# Side-chain replacements in an antibody Fv directed at ribosomal protein bS18

The target was small ribosomal subunit protein bS18 from Alphaproteobacteria.

Target sequence (residues cited without a prefix): MMAAPRRPFFRRRKTCPFSGAGAPKIDYKDIKLLLRFVSERGKIVPSRITAVSAKKQRELARAIKRARFLSLLPYVLK

Starting Fv (heavy chain H:, light chain L:, each numbered sequentially): VH: QVQLVQSGAEVKKPGSSVKVSCKTSGGTFDLYGINWVRQAPGQGPEWMGRVIFEVDVTNYAQKFQGRITITADKSTSTAYMELSSLTSEDTAIYYCARGEHRRGLWVLYYWGQGTLVTVSS VL: QSVLTQPPSASGTPGQRVTISCSGSSSNFGRLKINWYQHLPGTAPKLLMSSNSNRPSGVPARFSGSKSGTSASLAISGLRSEDEADYYCASYDRRRMVYVFGGGTKLTVL

Backbone model:
């Protein structure tokens, strides 16, 4: 995979999108990347859907929390 | 000190577009946002949208969605707001304002001098 | 959707204390941090109060802010003629990532 998919990462995936050579880094400033892992209601998409590893899921959650604190991402809607 | 300097007044015909610039100087916080707020005669201020320079993230008020484009040019420290399909109801003073963020707050601390846009046939 | 409501006008005489209210129609109001702006004719709006009660440097101490569950208030003590202006409450809605202004209060100094 030479480039990031233009579709949601987790559609039909079997491996963690943050593993392997060329994988994107989890960065709280990379808002476009983080938004791929946030639902329309603002919730973090579960790893069973995205195939994100447990370690990377914790990194992702921290980055999203930080981005919300800095007003870069929305908080959860009811 | 943070300063915001806007482009000059404009007179536009209905159906056209306007693009207002906001050049920023001073300050050191790299995640600041440039907000656009307008005030029409006899009305309160109306937030239109923002851009955050460092991450090139934009958010627009629903009322302006589809007519507004806000951009940032980091090399000139300048934000732009373009509003298309103008009507006479778009006649207003347009302000840019720098938002400071802390602990989930968004405070419009620094303001430009305003740009009068008049839309008349 | 959160809408900020202000009385359209207020008045006072020099030396008096005047208050301007700001209330929300949604259950979310209690979580909002309310900012206040002063708008003098012919000038840009000026931040007067942030985060309910924080007074920025350069704002006279006679301006104060407070908030309770359904209402926020801007108080001006020792009213002066130069305080005649429009006053707006505003807040960031972090769930929708939009900024909202109240309709404003025109303060007249008699």
């Amino acid at each position: 995979m030479m480039a990031a998919p233009r579709r949601p990462f987790f559609r039909r995936r079997k491996t963690c999108p943050f593993s392997g050579a060329g994988a994107p880094k989890i960065d709280y400033k990379d808002i476009k990347l983080l938004l791929r892992f946030v639902s329309e209601r603002g919730k973090i998409v579960p790893s069973r859907i995205t195939a994100v590893s447990a370690k990377k899921q914790r990194e992702l959650a921290r980055a999203i929390k930080r981005a919300r604190f800095l007003s870069l991402l929305p908080y959860v809607l009811k | 000190q943070v300063q915001l300097v806007q482009s000059g007044a404009e007179v536009k015909k209905p159906g056209s577009s306007v693009k207002v610039s906001c050049k920023t100087s001073g300050g050191t916080f790299d995640l600041y946002g440039i907000n656009w707020v307008r005030q029409a005669p006899g009305q309160g201020p109306e937030w239109m949208g923002r851009v955050i320079f460092e991450v090139d993230v934009t958010n627009y008020a629903q009322k302006f969605q589809g007519r507004i484009t806000i951009t940032a040019d980091k090399s000139t420290s300048t934000a732009y707001m373009e509003l298309s399909s103008l009507t006479s109801e778009d006649t207003a003073i347009y302000y840019c304002a720098r938002g400071e963020h802390r602990r989930g707050l968004w405070v419009l601390y620094y303001w430009g001098q305003g740009t009068l846009v008049t839309v008349s046939s | 959707q959160s809408v900020l409501t202000q009385p359209p006008s207020a008045s006072g005489t020099p030396g008096q204390r005047v208050t301007i209210s700001c209330s929300g129609s949604s259950s979310n109001f209690g979580r909002l941090k309310i900012n206040w702006y002063q708008h003098l004719p012919g000038t840009a709006p000026k931040l007067l109060m942030s985060s309910n009660s924080n007074r920025p440097s350069g704002v006279p101490a006679r301006f104060s802010g407070s908030k309770s569950g359904t209402s926020a208030s801007l108080a001006i003590s020792g009213l002066r003629s130069e305080d005649e202006a429009d006053y707006y409450c505003a807040s960031y809605d972090r769930r929708r990532m939009v900024y909202v202004f109240g309709g404003g209060t025109k303060l007249t100094v008699l």

All structures and outcomes described here were computed, and none was measured.

## Contacts with K29, S71 and the C-terminal loop

In trial 1, H:D30->E/L:Y92->N was predicted to perform on par with the starting design, which remained the baseline. The longer acid only grazed K29, where aspartate had formed a salt bridge, and L:N92 gave up the packing against S71. H:R50 also lost its hydrogen bond to the S71 backbone, at no evident cost.

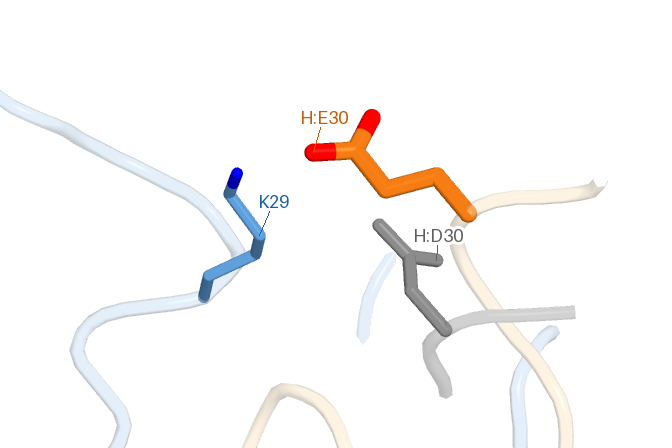
H:D30->E beside K29, with the old side chain in gray, the new one in orange and the target in blue. Each close-up shows one of several predicted models, with close polar atoms joined by dashes; the text follows the consensus of the predictions, so the two can differ.

In trial 2, L:Y92->F/L:R95->Y was expected to improve binding and became the baseline. L:R95 had lain near the like-charged K78, whereas tyrosine packed along Y75, V76 and L77. L:F92 still rested against S71, now joined by L:M97. Added packing and reduced repulsion may have helped, although neither replacement was tested alone.

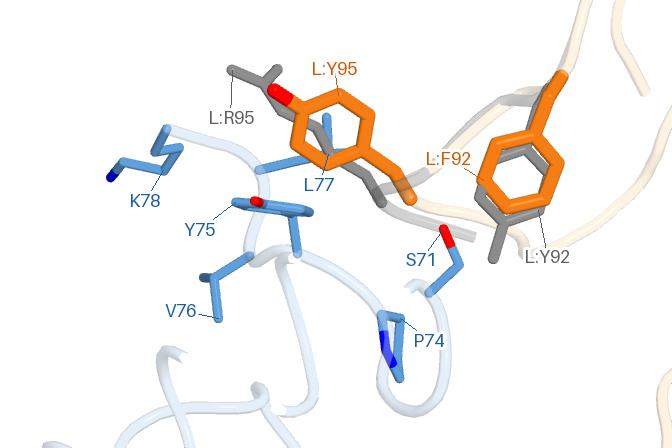
L:R95->Y and L:Y92->F with target S71 and P74 through K78.

In trial 3, H:E54->R/L:R94->Y engaged the modelled target far less strongly than the baseline did. The variant could not be placed reliably. H:E54 had formed a salt bridge with K29, which arginine might repel, and L:R94 had held Y75 through packing and hydrogen bonds.

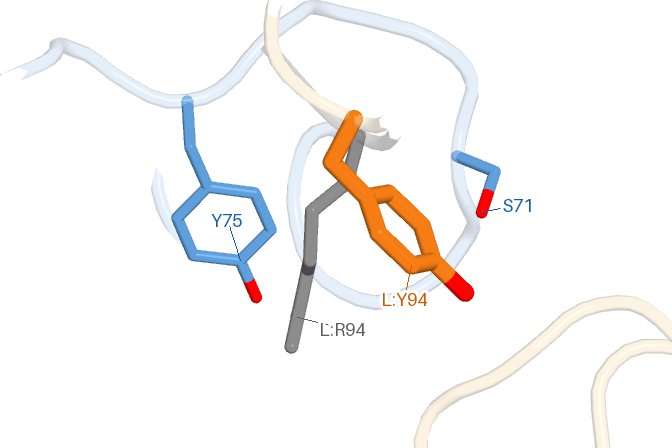
L:R94->Y laid onto the earlier pose, with target S71 and Y75.

In trial 4, H:T58->I/H:W106->T was predicted to outperform the baseline and was carried forward. H:58 made no lasting contact before or after, and H:T106 only brushed S71, where tryptophan had packed and hydrogen-bonded. The benefit may have been indirect: H:R50 gained a hydrogen bond to S71, H:V57 reached L72, and H:L31 moved from L70 to K29.

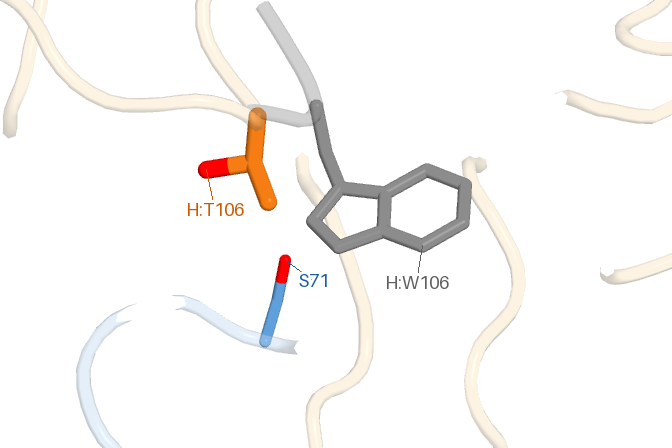
H:W106->T beside target S71.

In trial 5, H:H101->N/L:R31->K was expected to leave binding about as it was, and was not kept. H:101 lost its packing on L70 and L:31 its packing on L77, while H:R102 gained a hydrogen bond to Y28. The lost contacts appeared dispensable or compensated.

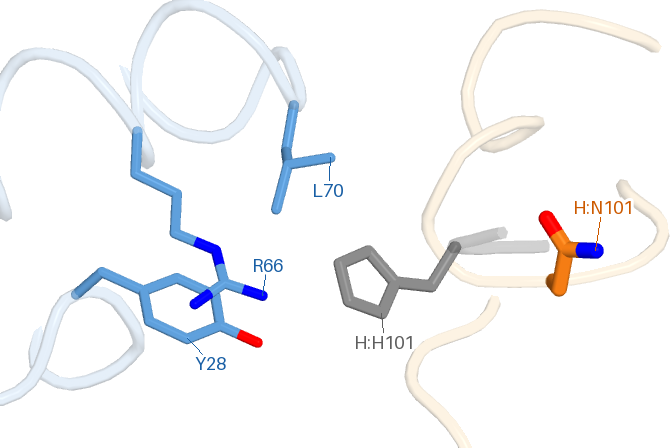
H:H101->N with target Y28, R66 and L70.

In trial 6, H:L31->V/L:R94->Y was computed to engage the target far less strongly than the baseline. No dependable pose emerged. H:L31 had packed on K29, while L:R94 had packed on Y75 and hydrogen-bonded to the R68, F69 and Y75 backbones. The replacement shared with trial 3 implicated L:94, where tyrosine lacks arginine's multiple hydrogen-bond donors.

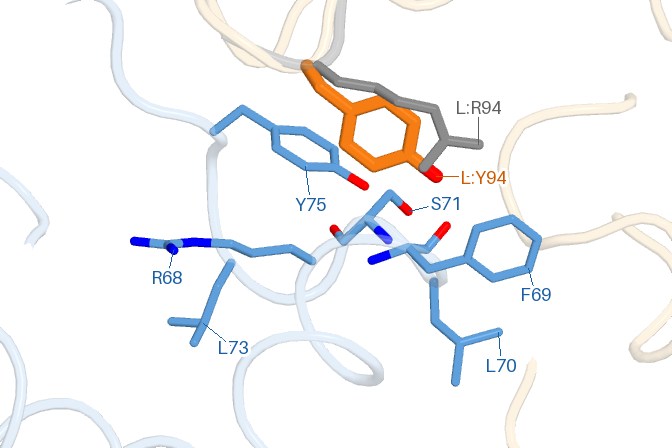
L:R94->Y superposed on the earlier pose, near target R68, F69 and Y75.

## The surface around L72 and its flanks

In trial 7, H:V55->I/L:Y95->A performed far worse than the baseline in the prediction. Alanine kept L77 but no longer reached Y75 or V76. H:I55 retained K29 and added L72, as H:V57 lost its own L72 contact. The reduced packing of CDR-L3 was a plausible cause.

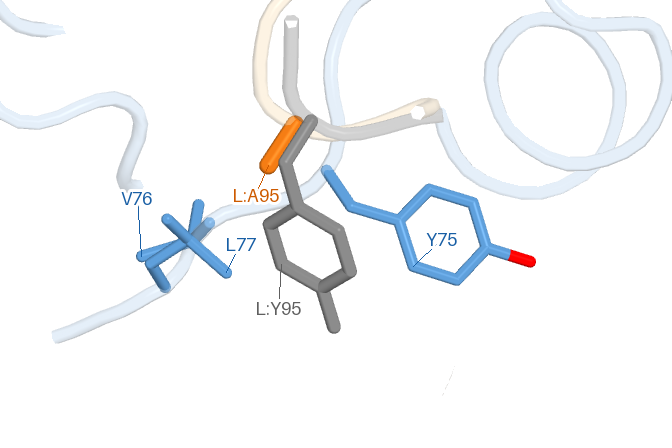
L:Y95->A with target Y75, V76 and L77.

In trial 8, H:G33->S/H:I52->V/H:G99->A/H:R103->G was expected to improve binding, and all four replacements entered the baseline. Only H:52 steadily touched the target, packing on L72 as either residue. Hydrogen bonds from H:R50 to S71 and from L:R94 to the R68 backbone were lost, although H:R50 still bonded the S71 backbone. The contacts did not explain the gain.

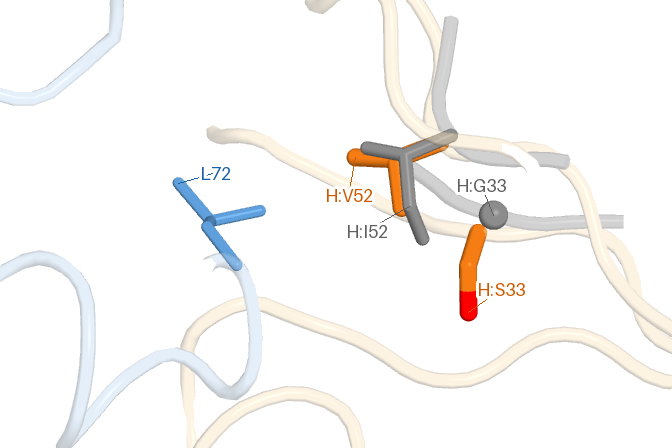
H:I52->V and H:G33->S with target L72.

In trial 9, H:F53->P/H:V107->T engaged the modelled target about as strongly as the baseline, which was retained. Neither position made a persistent contact in either form. H:L31 shifted from Y28 and K29 to L70, and a salt bridge formed between H:E54 and K29 as the one between H:D56 and K32 disappeared.

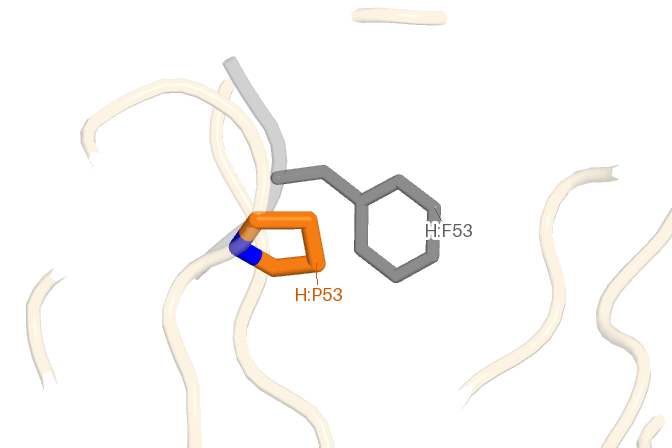
H:F53->P, with no target residue close enough to be drawn.

In trial 10, H:E54->W/L:R31->I/L:R94->Y/L:Y95->W was predicted to perform far worse than the baseline. The pose shifted: L:94 exchanged its bonds to the F69 and Y75 backbones for packing on L72, L73 and P74, and L:95 left Y75 through L77 for L35 and E40. L:I31 kept L77, while H:54 lost a marginal K29 contact. The new packing apparently could not substitute for the original arrangement.

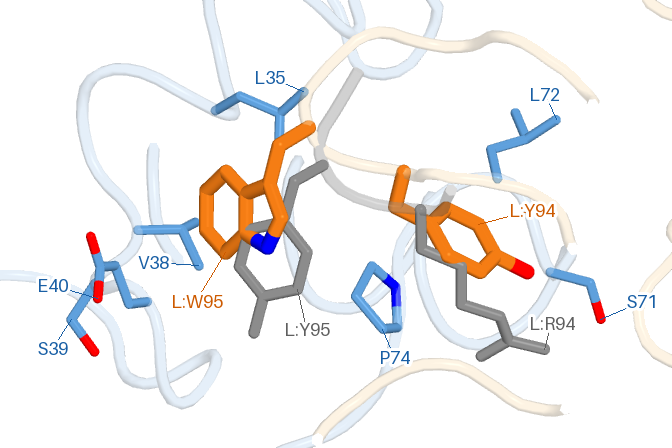
L:R94->Y and L:Y95->W near target L35, E40, L72 and P74, with the old binder laid onto the new pose.

In trial 11, H:R50->V/H:V52->I was expected to weaken binding greatly. H:V50 could not supply arginine's hydrogen bond to the S71 backbone. H:I52 still packed on L72 and had been present in earlier baselines, so H:50 was the likelier cause. Because trial 1 had lost the same bond harmlessly, arginine's bulk or charge may also have mattered.

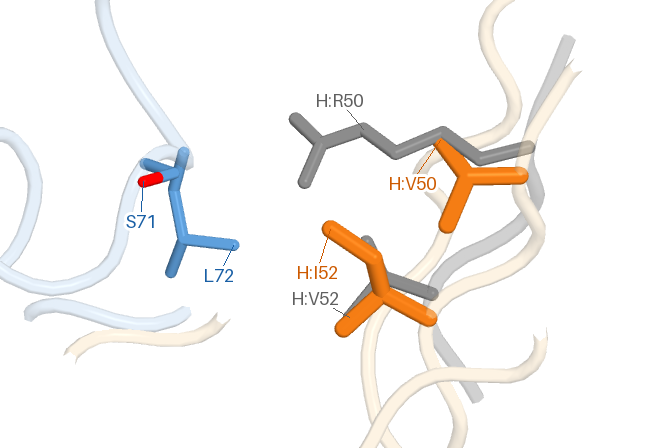
H:V52->I and H:R50->V with target S71 and L72.

In trial 12, H:V55->L/L:F92->H/L:Y95->S/L:M97->Q was computed to engage the target far less strongly than the baseline. H:L55 preserved the contacts with K29 and L72, but L:H92 only grazed S71, and L:S95 scarcely reached P74 and Y75. L:97 traded packing across S71 through P74 for a hydrogen bond to the L73 backbone. Polar side chains seemed poorly suited to this largely nonpolar stretch.

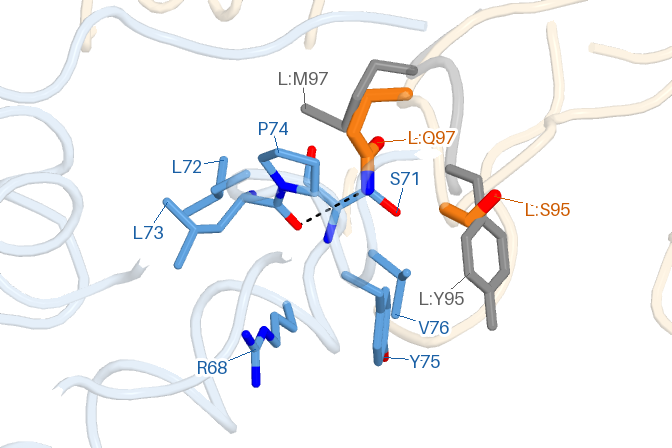
L:M97->Q and L:Y95->S with target R68 and S71 through V76.

## The Y28–K29 edge and the F69–L77 segment

In trial 13, H:G104->T/L:Y95->R was predicted to perform on par with the baseline and was not adopted. Arginine packed on Y75 and L77 and hydrogen-bonded to the V76 backbone, while H:T104 kept the backbone bond to S71 and added packing on F69. A ring at L:95 thus appeared unnecessary here, and charge removal alone became a less convincing explanation for trial 2.

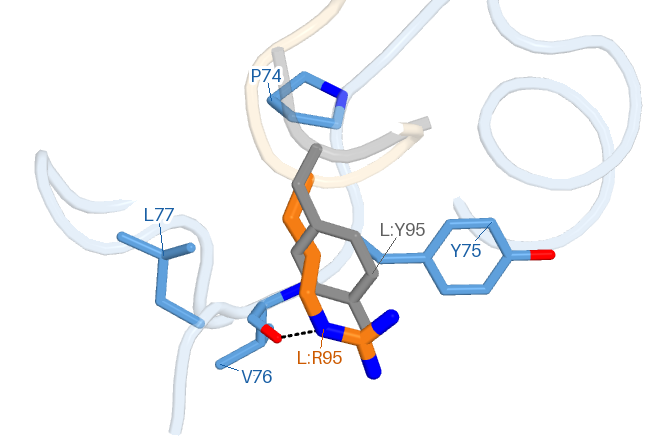
L:Y95->R with target P74 through L77.

In trial 14, H:L31->A/L:R31->Y was expected to weaken binding sharply. Alanine lost leucine's packing on Y28 and K29, tyrosine lost arginine's on L77, and the H:D56 salt bridge to K32 disappeared. Each contact had been lost without penalty in trial 5 or 9, so their individual loss did not explain the drop.

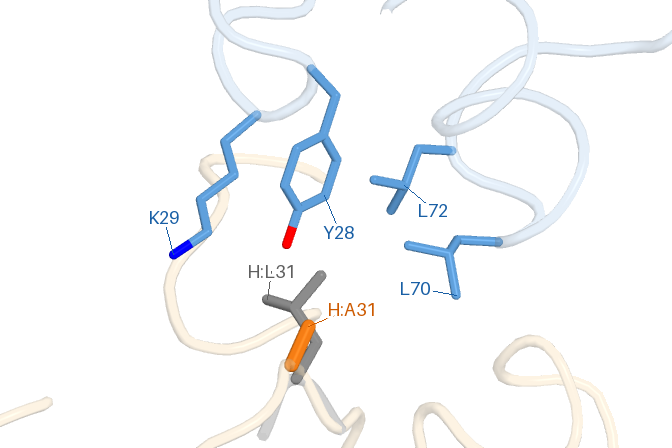
H:L31->A with target Y28, K29, L70 and L72.

In trial 15, H:R50->N/H:T106->S/L:R31->M/L:Y95->F engaged the modelled target far less strongly than the baseline did. L:F95 reproduced tyrosine's packing, and H:106 remained marginal at S71. H:N50 lost the S71 backbone bond and L:M31 lost L77. As in trial 11, removal of H:R50 was a plausible contributor.

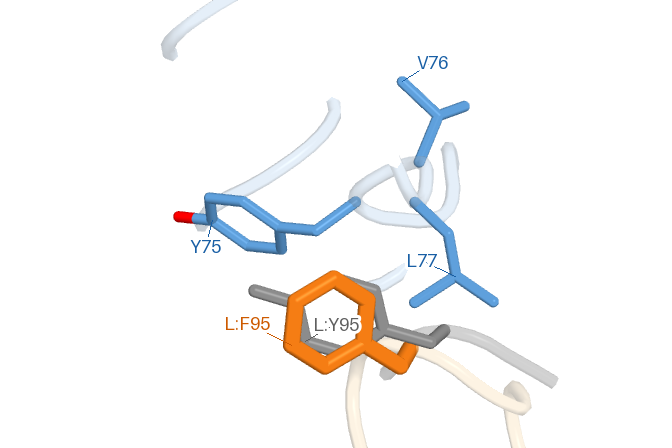
L:Y95->F with target Y75, V76 and L77.

In trial 16, H:E54->T/L:F92->Q/L:R94->H/L:Y95->M was predicted to perform worse than the baseline. Histidine kept the Y75 contacts and added L77, but lost the bond to F69. L:M95 packed on R41 and V76 and paired its backbone with Y75. L:Q92 hydrogen-bonded to S71 in place of packing, and H:T54 no longer grazed K29. Continued backbone pairing with Y75 may have limited the decline.

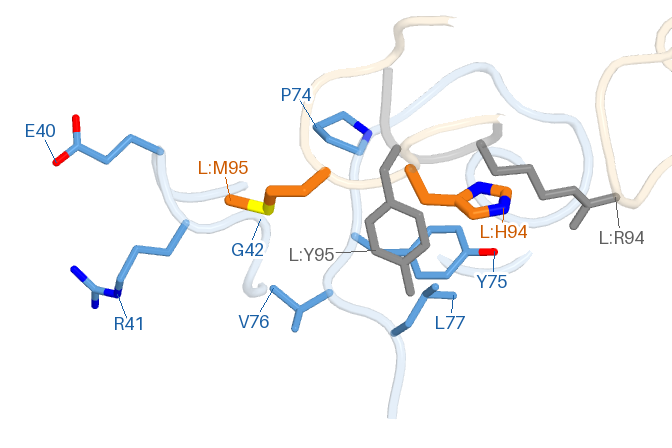
L:R94->H and L:Y95->M near target R41, Y75, V76 and L77.

In trial 17, H:V57->W/L:R94->I was expected to weaken binding severely. The complex could not be modelled with confidence. Tryptophan may have crowded the site where valine met I31 and L72, and an isoleucine side chain could not donate a hydrogen bond to the F69 backbone.

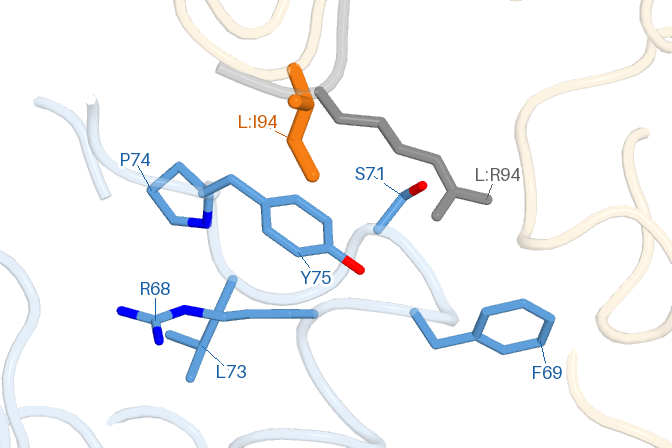
L:R94->I laid onto the earlier pose, near target R68, F69 and Y75.

In trial 18, H:R50->T/L:F92->S/L:R94->Y/L:M97->W was computed to engage the target far less strongly than the baseline. The original residues had together contacted F69 and S71 through Y75. Without a reliable pose, their contributions could not be separated.

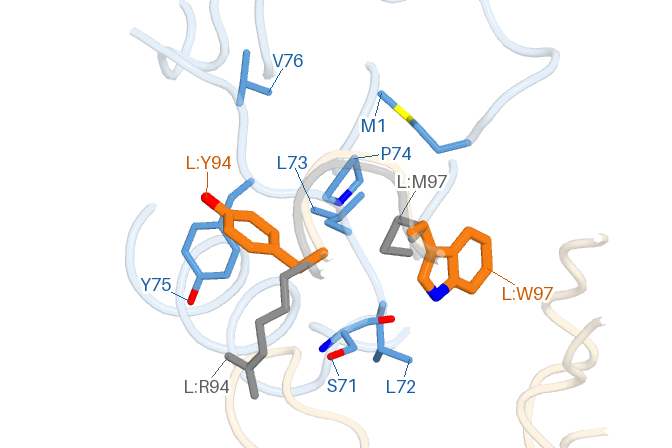
L:R94->Y and L:M97->W superposed on the earlier pose, near target S71 through V76.

## The interface as a whole

The best design was that of trial 8, carrying H:G33->S/H:I52->V/H:T58->I/H:G99->A/H:R103->G/H:W106->T/L:Y92->F/L:R95->Y. Its predicted binding was far better than that of the starting design, and its interface was modelled with moderate confidence.

Final Fv: VH: QVQLVQSGAEVKKPGSSVKVSCKTSGGTFDLYSINWVRQAPGQGPEWMGRVVFEVDVINYAQKFQGRITITADKSTSTAYMELSSLTSEDTAIYYCARAEHRGGLTVLYYWGQGTLVTVSS VL: QSVLTQPPSASGTPGQRVTISCSGSSSNFGRLKINWYQHLPGTAPKLLMSSNSNRPSGVPARFSGSKSGTSASLAISGLRSEDEADYYCASFDRYRMVYVFGGGTKLTVL

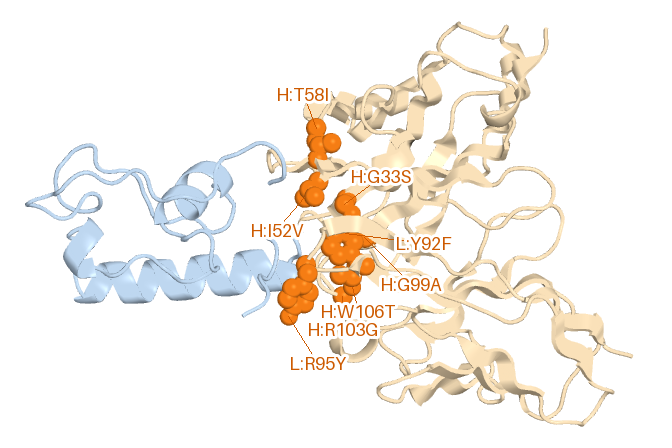
The final complex, with the target in pale blue, the binder in pale orange and side chains differing from the start as orange spheres.

The predictions favored a binder that combined hydrogen bonds to the target backbone with nonpolar packing from F69 to L77. Arginine was preferred at L:94, contacting F69 and Y75, and at H:50, contacting S71. Every variant lacking either fared worse, although all carried other replacements too.

For packing, the predictions favored phenylalanine at L:92, methionine at L:97 across S71 through P74, and a side chain at L:95 long enough to span Y75 to L77, such as tyrosine or, in one variant, arginine. Valines at H:52, H:55 and H:57 surrounded L72, and H:L31 covered Y28 and K29. Individual salt bridges to K29 and K32 appeared negotiable.

The predictions argued against replacing L:R94 or H:R50, shrinking L:95 to alanine or serine, making several CDR-L3 packing residues polar at once, or shortening H:L31 while making L:31 aromatic.